The target is a DUF3168 domain-containing protein from Nocardiaceae.

Target sequence: MTDLIVPASAETVLATLIREQMPAHLDVWVGTETPSPRTNPGHTLKVRVSRTPGGGMASHGQTDHVFALLECWADTEDEADDLAAVVRAIMKSSRSRTVLGCFIRWWKETSGPYRWPDESNQERYQFTGELLLKIG

Starting nanobody binder, numbered sequentially along its chain: QVQLVESGGGLVRPGGSLRLSCAASGSISIIDTAGWYRQAPGKQRELVARITLSGRTYYADSVKGRFTISRDNAKNAVYLQMNSLKPEDTAVYYCNANLLDPNDDAYWGQGTQVTVSS

In silico complex, binder last:
């Protein structure tokens, strides 16, 4: 009997990776939806990971090529820049990790961190990259 | 509606022990990273302990060696074993956790009072 296996989404894999590797003293919300009072309960440091257009499944569904945006918020520009640097370091070290049954074959940064403020009262830095996942 | 529910608080003498529990209700999604926070009257809420999905832990210096955070994924629950309690541990303790779902939501519990007093 063949079992149906539904792997974790690439966004969930990335969010879990970032939570696992975040320096423990930093009190950071990490998630996949727009920060709001419901989803970012009292955190001033926030990271959102989003899958962006491009890539796709290959090798009979065994690999997923993911384009991702990482957004980092903080109350000041320096804090947001510093948070982005931490997340960037986490992604740089992600090769060969297994997260939620998915093996990270490689991460390739495509755009380094840059300032991109939004409508909030906070500062935001963001960067982009590509991720190749081997699905369990 | 998803809720985190804390339990196990109470009144205890100095040197005593309590075990706090935090469980997700209204969802089948597994708890990802979770933490215990505390807030004493007139003070800011502070992180006490955190545990990741894989079991990596963090403790504030004030509780190291006395408190142990743990998880039971089969019960979808997180625990804080508090030993050698001191009057300065008196606070409302809150659970905060992300759940593994498509939006990766984070939630706070309502809090449970811990009072350490002679």
């Amino acid at each position: 009997m063949t079992d149906l296996i539904v792997p974790a989404s690439a966004e969930t894999v990335l969010a879990t990776l970032i939570r696992e590797q975040m320096p423990a003293h930093l009190d950071v919300w990490v998630g996949t939806e727009t920060p709001s009072p419901r989803t970012n309960p009292g955190h001033t440091l926030k990271v959102r990971v989003s899958r962006t257009p491009g890539g796709g499944m290959a090798s009979h569904g065994q690999t997923d090529h993911v384009f991702a945006l990482l957004e980092c918020w903080a109350d000041t520009e320096d804090e947001a820049d510093d948070l982005a640097a931490v997340v960037r370091a986490i992604m740089k070290s992600s090769r060969s990790r297994t997260v939620l049954g998915c093996f990270i074959r490689w991460w390739k940064e495509t755009s380094g961190p840059y300032r991109w403020p939004d409508e909030s009262n906070q500062e935001r830095y963001q960067f982009t990259g590509e991720l190749l996942l081997k699905i369990g | 509606q998803v809720q985190l529910v804390e339990s196990g608080g109470g009144l205890v003498r100095p040197g005593g022990s309590l075990r706090l529990s935090c469980a997700a209700s209204g969802s089948i999604s597994i708890i990802d990273t979770a933490g215990w926070y505390r807030q004493a009257p007139g003070k800011q809420r502070e992180l006490v302990a955190r545990i990741t999905l894989s079991g990596r832990t963090y403790y504030a210096d004030s509780v190291k060696g006395r408190f142990t955070i743990s998880r039971d994924n089969a019960k979808n629950a997180v625990y804080l074993q508090m030993n050698s309690l001191k009057p300065e541990d008196t606070a409302v303790y809150y659970c905060n956790a992300n759940l593994l779902d498509p939006n990766d939501d984070a939630y706070w519990g309502q809090g449970t009072q811990v009072t350490v007093s002679s």

All structures and binding outcomes described here are computational predictions, not measurements.

What happens when the binder takes the replacement T52L in its CDR2 loop?

Result: Computed binding goes down. In the starting design, T52 hydrogen-bonds to the target's E20 and rests against it, whereas the candidate cannot be placed reliably. Leucine is larger and has no hydroxyl, so it probably suits this acidic neighbour less well. The starting design remains the baseline.

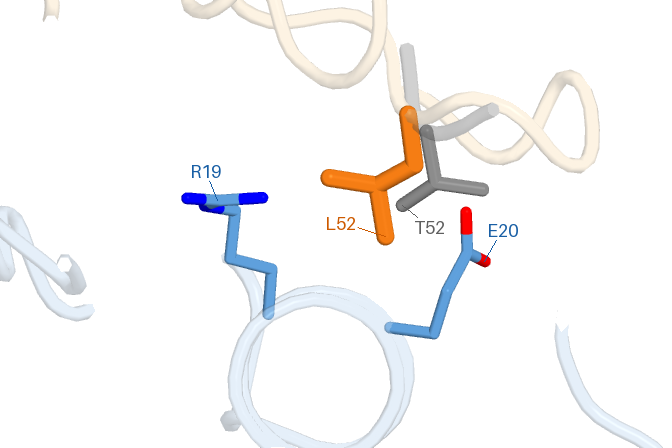
T52L is shown with the old side chain in gray, the new one in orange, and target residues R19 and E20 in blue. Here and below, any dashes link polar atoms that lie close in one sampled model; the text goes by what most predictions agree on, which may be fewer bonds.

How does N98D, in CDR3, fare?

Result: Computed binding goes down sharply. N98 lies against the target's R19 and hydrogen-bonds to the backbone of its V30; with aspartate, no dependable complex emerges. An acid near arginine might look attractive, but aspartate cannot donate a hydrogen bond as the amide can, which may be what the backbone needs.

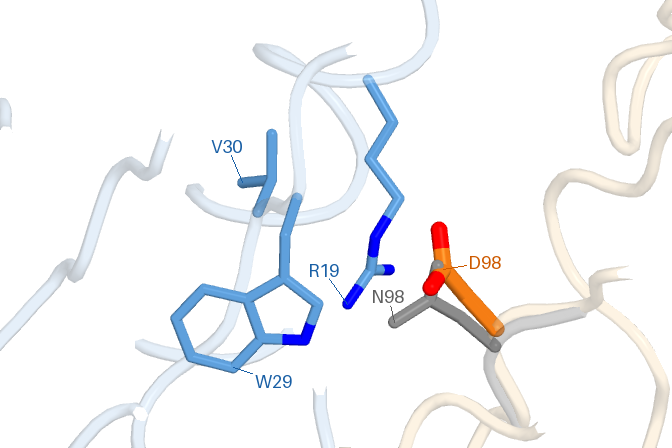
N98D appears with target residues R19, W29 and V30.

What does D32Y do in CDR1?

Result: It sends computed binding far down. D32 forms a salt bridge with target R19 and a hydrogen bond with target T16, although it also sits near the like-charged target E20. The tyrosine version has no convincing pose, suggesting that a compact, charged partner for R19 is worth more than relief from that repulsion.

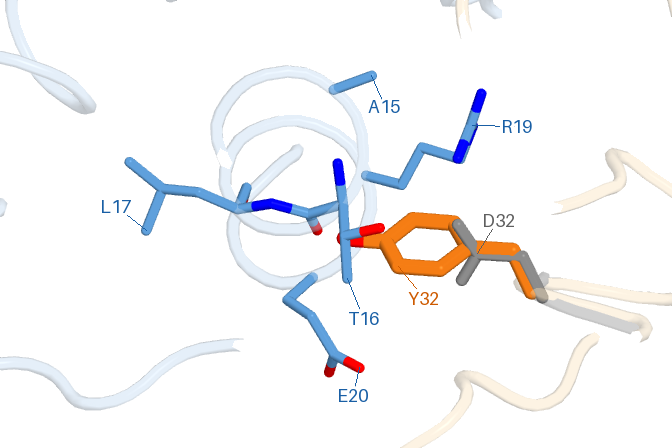
D32Y is laid onto the baseline's pose beside target residues T16, R19 and E20.

What follows from a pair of replacements in CDR3, D105G+A106Y?

Result: Computed binding goes up, and this candidate becomes the baseline. D105 sits near another acid, the target's E33, while glycine makes no lasting contact. A106 only grazes the target, but tyrosine settles against its W29 and H43 and hydrogen-bonds to that histidine. Less repulsion and new aromatic packing could both help, and the pair does not separate them.

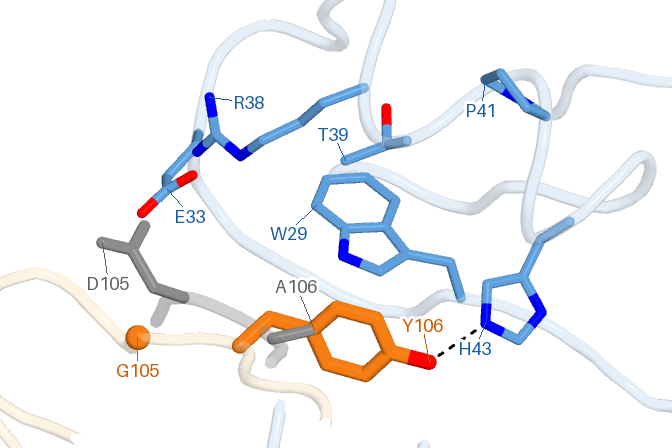
D105G+A106Y is drawn with target residues including W29, E33 and H43.

How does this baseline respond to Y58R+Y106M, in CDR2 and CDR3?

Result: Computed binding goes down steeply. The baseline's Y58 covers target A24 and H25, and its Y106 engages target W29 and H43. With both rings exchanged for flexible chains, the binder's position becomes uncertain. Lost flat packing surfaces are a plausible cause, though either replacement could be responsible.

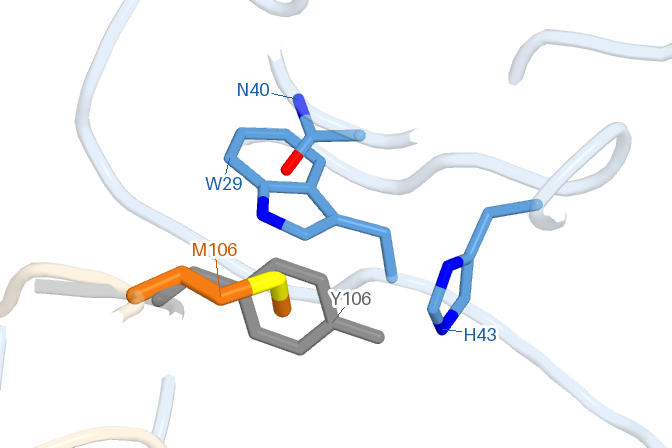
Y106M is shown near target residues W29, N40 and H43.

What about N103S+Y106A, both in CDR3?

Result: The pair brings computed binding down. Position 103 only brushes target T32 and E33, whether asparagine or serine. A106 gains a backbone-to-backbone hydrogen bond with target T39, and the binder's D32 adds packing against target R19, but the tyrosine's contacts with target W29 and H43 disappear. That loss seems the likeliest explanation, although it is not tested alone.

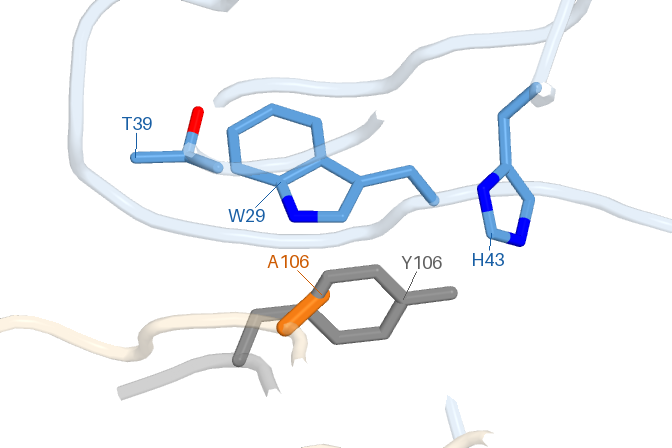
Y106A appears among target residues W29, T39 and H43.

Which way does R56Y, in CDR2, move the prediction?

Result: Computed binding goes down by a wide margin. In the baseline, R56 makes only glancing contact with target E20 and Q21, yet the candidate has no reliable placement. Such light contacts do not explain so large an effect.

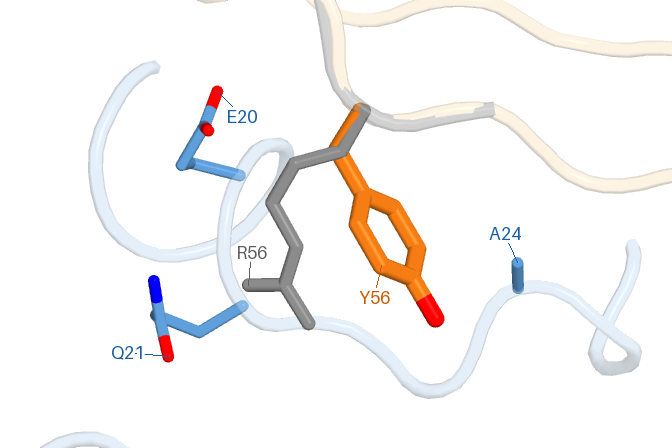
R56Y is overlaid on the baseline's pose with target residues E20, Q21 and A24.

What is the effect of S54I in the same loop?

Result: Computed binding goes a long way down. S54 offers a hydrogen bond to the target's E20, and with isoleucine the complex is poorly defined. A branched hydrocarbon cannot supply that bond and may also shield the carboxylate from water without compensation.

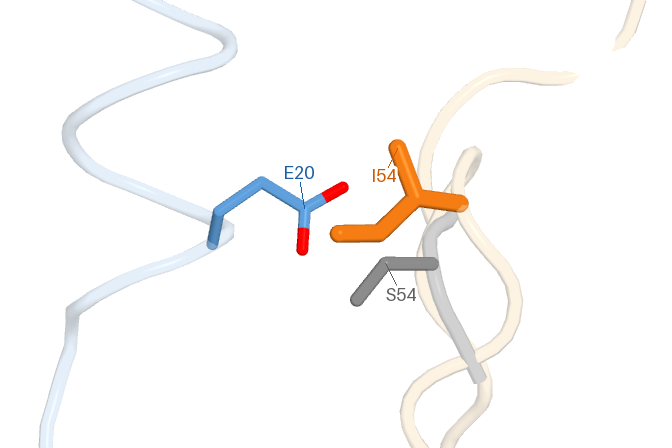
S54I is drawn beside the target's E20.

What if CDR2 takes S54E+Y58F instead?

Result: Computed binding again goes down heavily, with no trustworthy pose. Glutamate exchanges the serine's hydrogen bond to target E20 for a probable repulsion between acids. Phenylalanine keeps the ring that lies on target A24 and H25, so suspicion falls more on S54E, but the missing tyrosine hydroxyl could matter too.

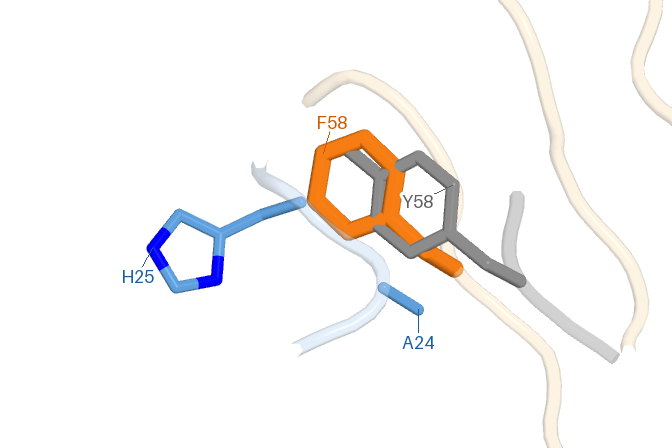
Y58F is shown with target residues A24 and H25.

How does T33A, in CDR1, compare with the baseline?

Result: Computed binding goes up, and the replacement is carried forward. Threonine and alanine both rest against target R19, while elsewhere the binder's R50 loses a hydrogen bond to the backbone of target A24. These contacts do not account for the gain. Perhaps a smaller side chain leaves the target's arginine more room.

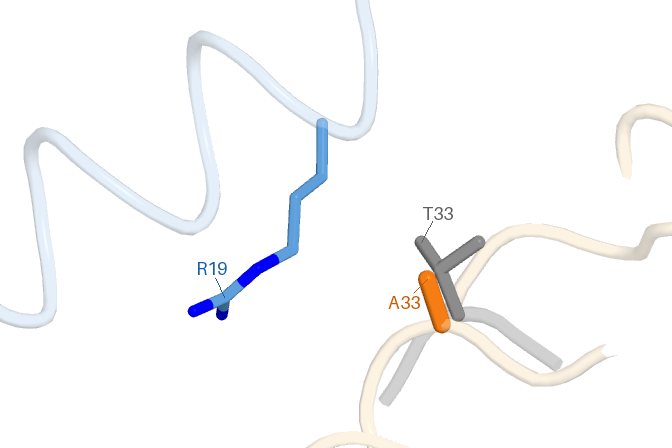
T33A appears next to the target's R19.

What does T52I do in CDR2 of this new baseline?

Result: It drives computed binding far down. The threonine's hydrogen bond and packing with target E20 give way to an uncertain arrangement. Isoleucine keeps threonine's branching but, like leucine, lacks its hydroxyl, so both candidates point toward a need for a small hydrogen-bond donor here.

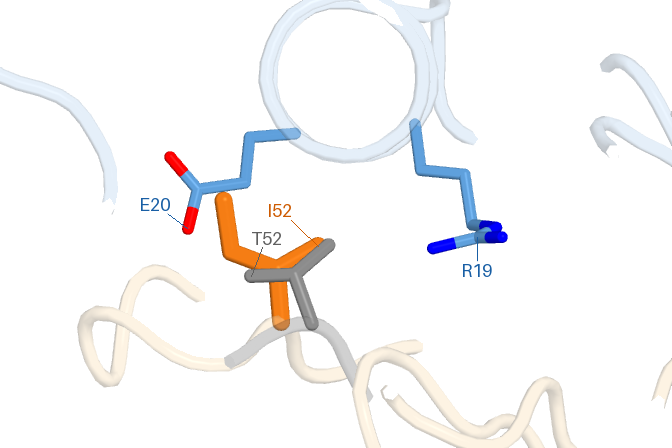
T52I is drawn with target residues R19 and E20.

What comes of R50L+D104S, spanning CDR2 and CDR3?

Result: Computed binding goes down substantially. In the baseline, R50 forms a salt bridge with target D27 and a hydrogen bond to the backbone of target L26, while D104 pairs with target R19 and touches target T32. The candidate cannot be positioned with confidence. Removing both charge pairs probably hurts, but their shares are unknown.

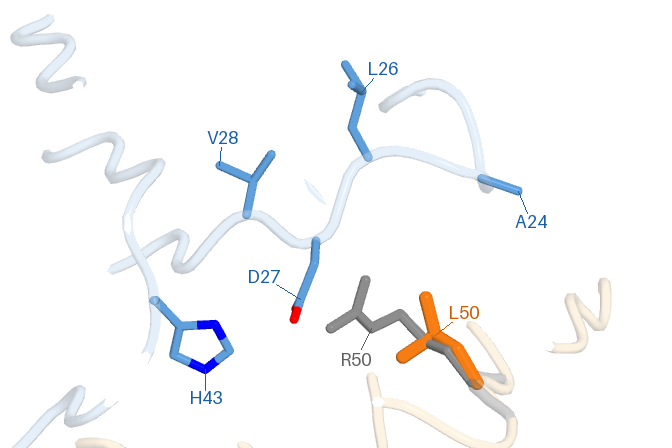
R50L is laid onto the baseline's pose near target residues including A24, L26 and D27.

How does N96A+D104E, within CDR3, turn out?

Result: Computed binding goes up greatly, making this the baseline. N96 only skims the target's H43, and alanine has no persistent contact. E104 hydrogen-bonds to target T32, in place of the aspartate's packing there and its salt bridge with target R19. The longer acid may reach a more comfortable geometry, or alanine may remove a poorly satisfied polar group. Neither replacement can be credited alone.

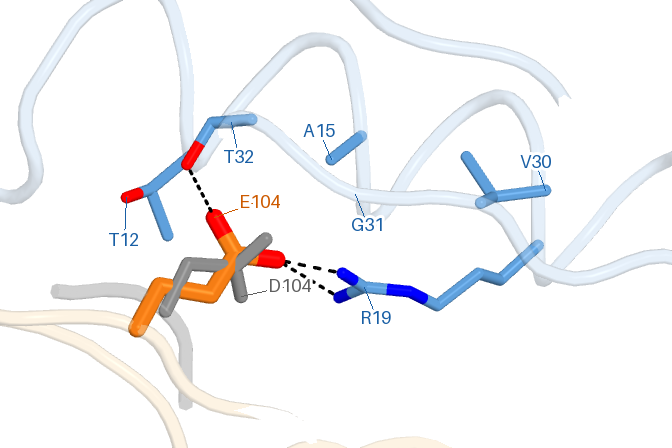
D104E is shown among target residues including R19, V30 and T32.

What happens with E104D+Y106R in that loop?

Result: Computed binding goes down markedly, and no clear pose remains. E104D shortens the side chain that bonds to target T32, while Y106R removes the ring lying against target W29, P41 and H43. Earlier baselines accommodate D104, which hints that arginine is the more disruptive replacement, though both may contribute.

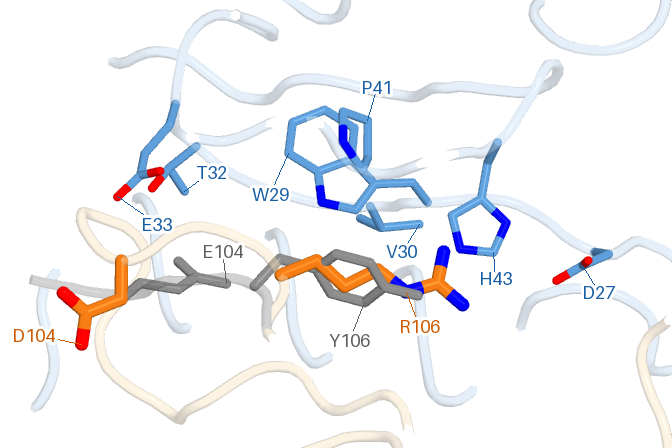
E104D+Y106R is overlaid on the baseline's pose with target residues including W29, T32, P41 and H43.

Where does A33W+S54R, in CDR1 and CDR2, lead?

Result: It takes computed binding far down, and the baseline stays. A33 fits against target R19 and S54 hydrogen-bonds to target E20, but their larger successors yield no credible placement. Tryptophan may crowd R19, and arginine, despite complementing E20 in charge, may be too long for the serine's spot. The two effects cannot be told apart.

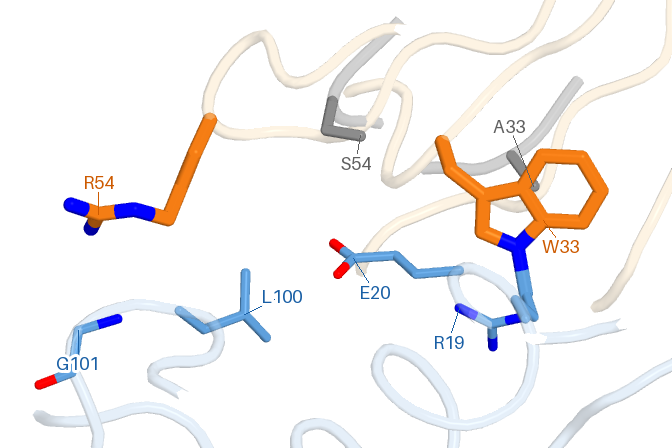
A33W+S54R appears with target residues R19, E20, L100 and G101.

The best design overall carries T33A+N96A+D104E+D105G+A106Y, and its computed binding is far above that of the starting nanobody.

Final sequence: QVQLVESGGGLVRPGGSLRLSCAASGSISIIDAAGWYRQAPGKQRELVARITLSGRTYYADSVKGRFTISRDNAKNAVYLQMNSLKPEDTAVYYCAANLLDPNEGYYWGQGTQVTVSS

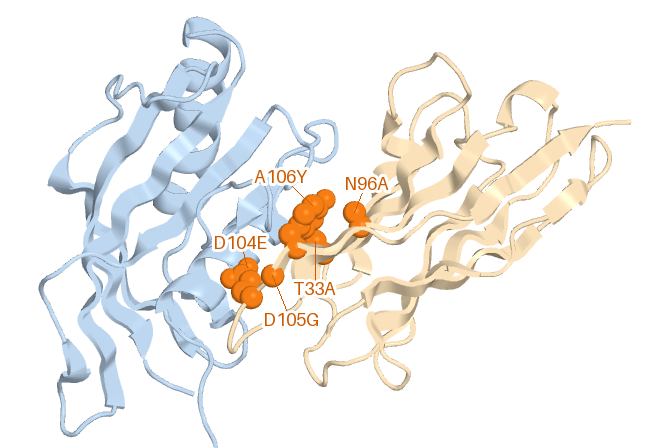
The whole final complex shows the target in pale blue, the binder in pale orange, and side chains that differ from the start as orange spheres.

Against this target, the predictions favor compact partners around its helical residues R19 and E20. Target R19 is met by an acid at binder position 32, a small alanine at 33 and an amide at 98, which also bonds to the backbone of target V30. Target E20 takes hydrogen bonds from the binder's small, hydroxyl-bearing T52 and S54 and from the CDR2 backbone.

Elsewhere, the predictions favor aromatic rings, with binder Y58 on target A24 and H25, and binder Y106 on target W29, P41 and H43. The preferred CDR3 combines E104, bonded to target T32, with small, neutral residues at 96 and 105. The binder's R56 bonds to the backbone of target E20, and its framework residues Y37, R45, L47 and W108 add contacts around target D27 and P41 to H43, though no candidate tests those framework positions.

The predictions argue against hydrophobic side chains at binder positions 52 and 54, tyrosine at 32 or 56, and aspartate at 98. With less certainty, because the evidence comes from paired replacements, they also discourage bulk at 33, long charged side chains at 54, leucine at 50, an acid at 105 and giving up the tyrosine at 106.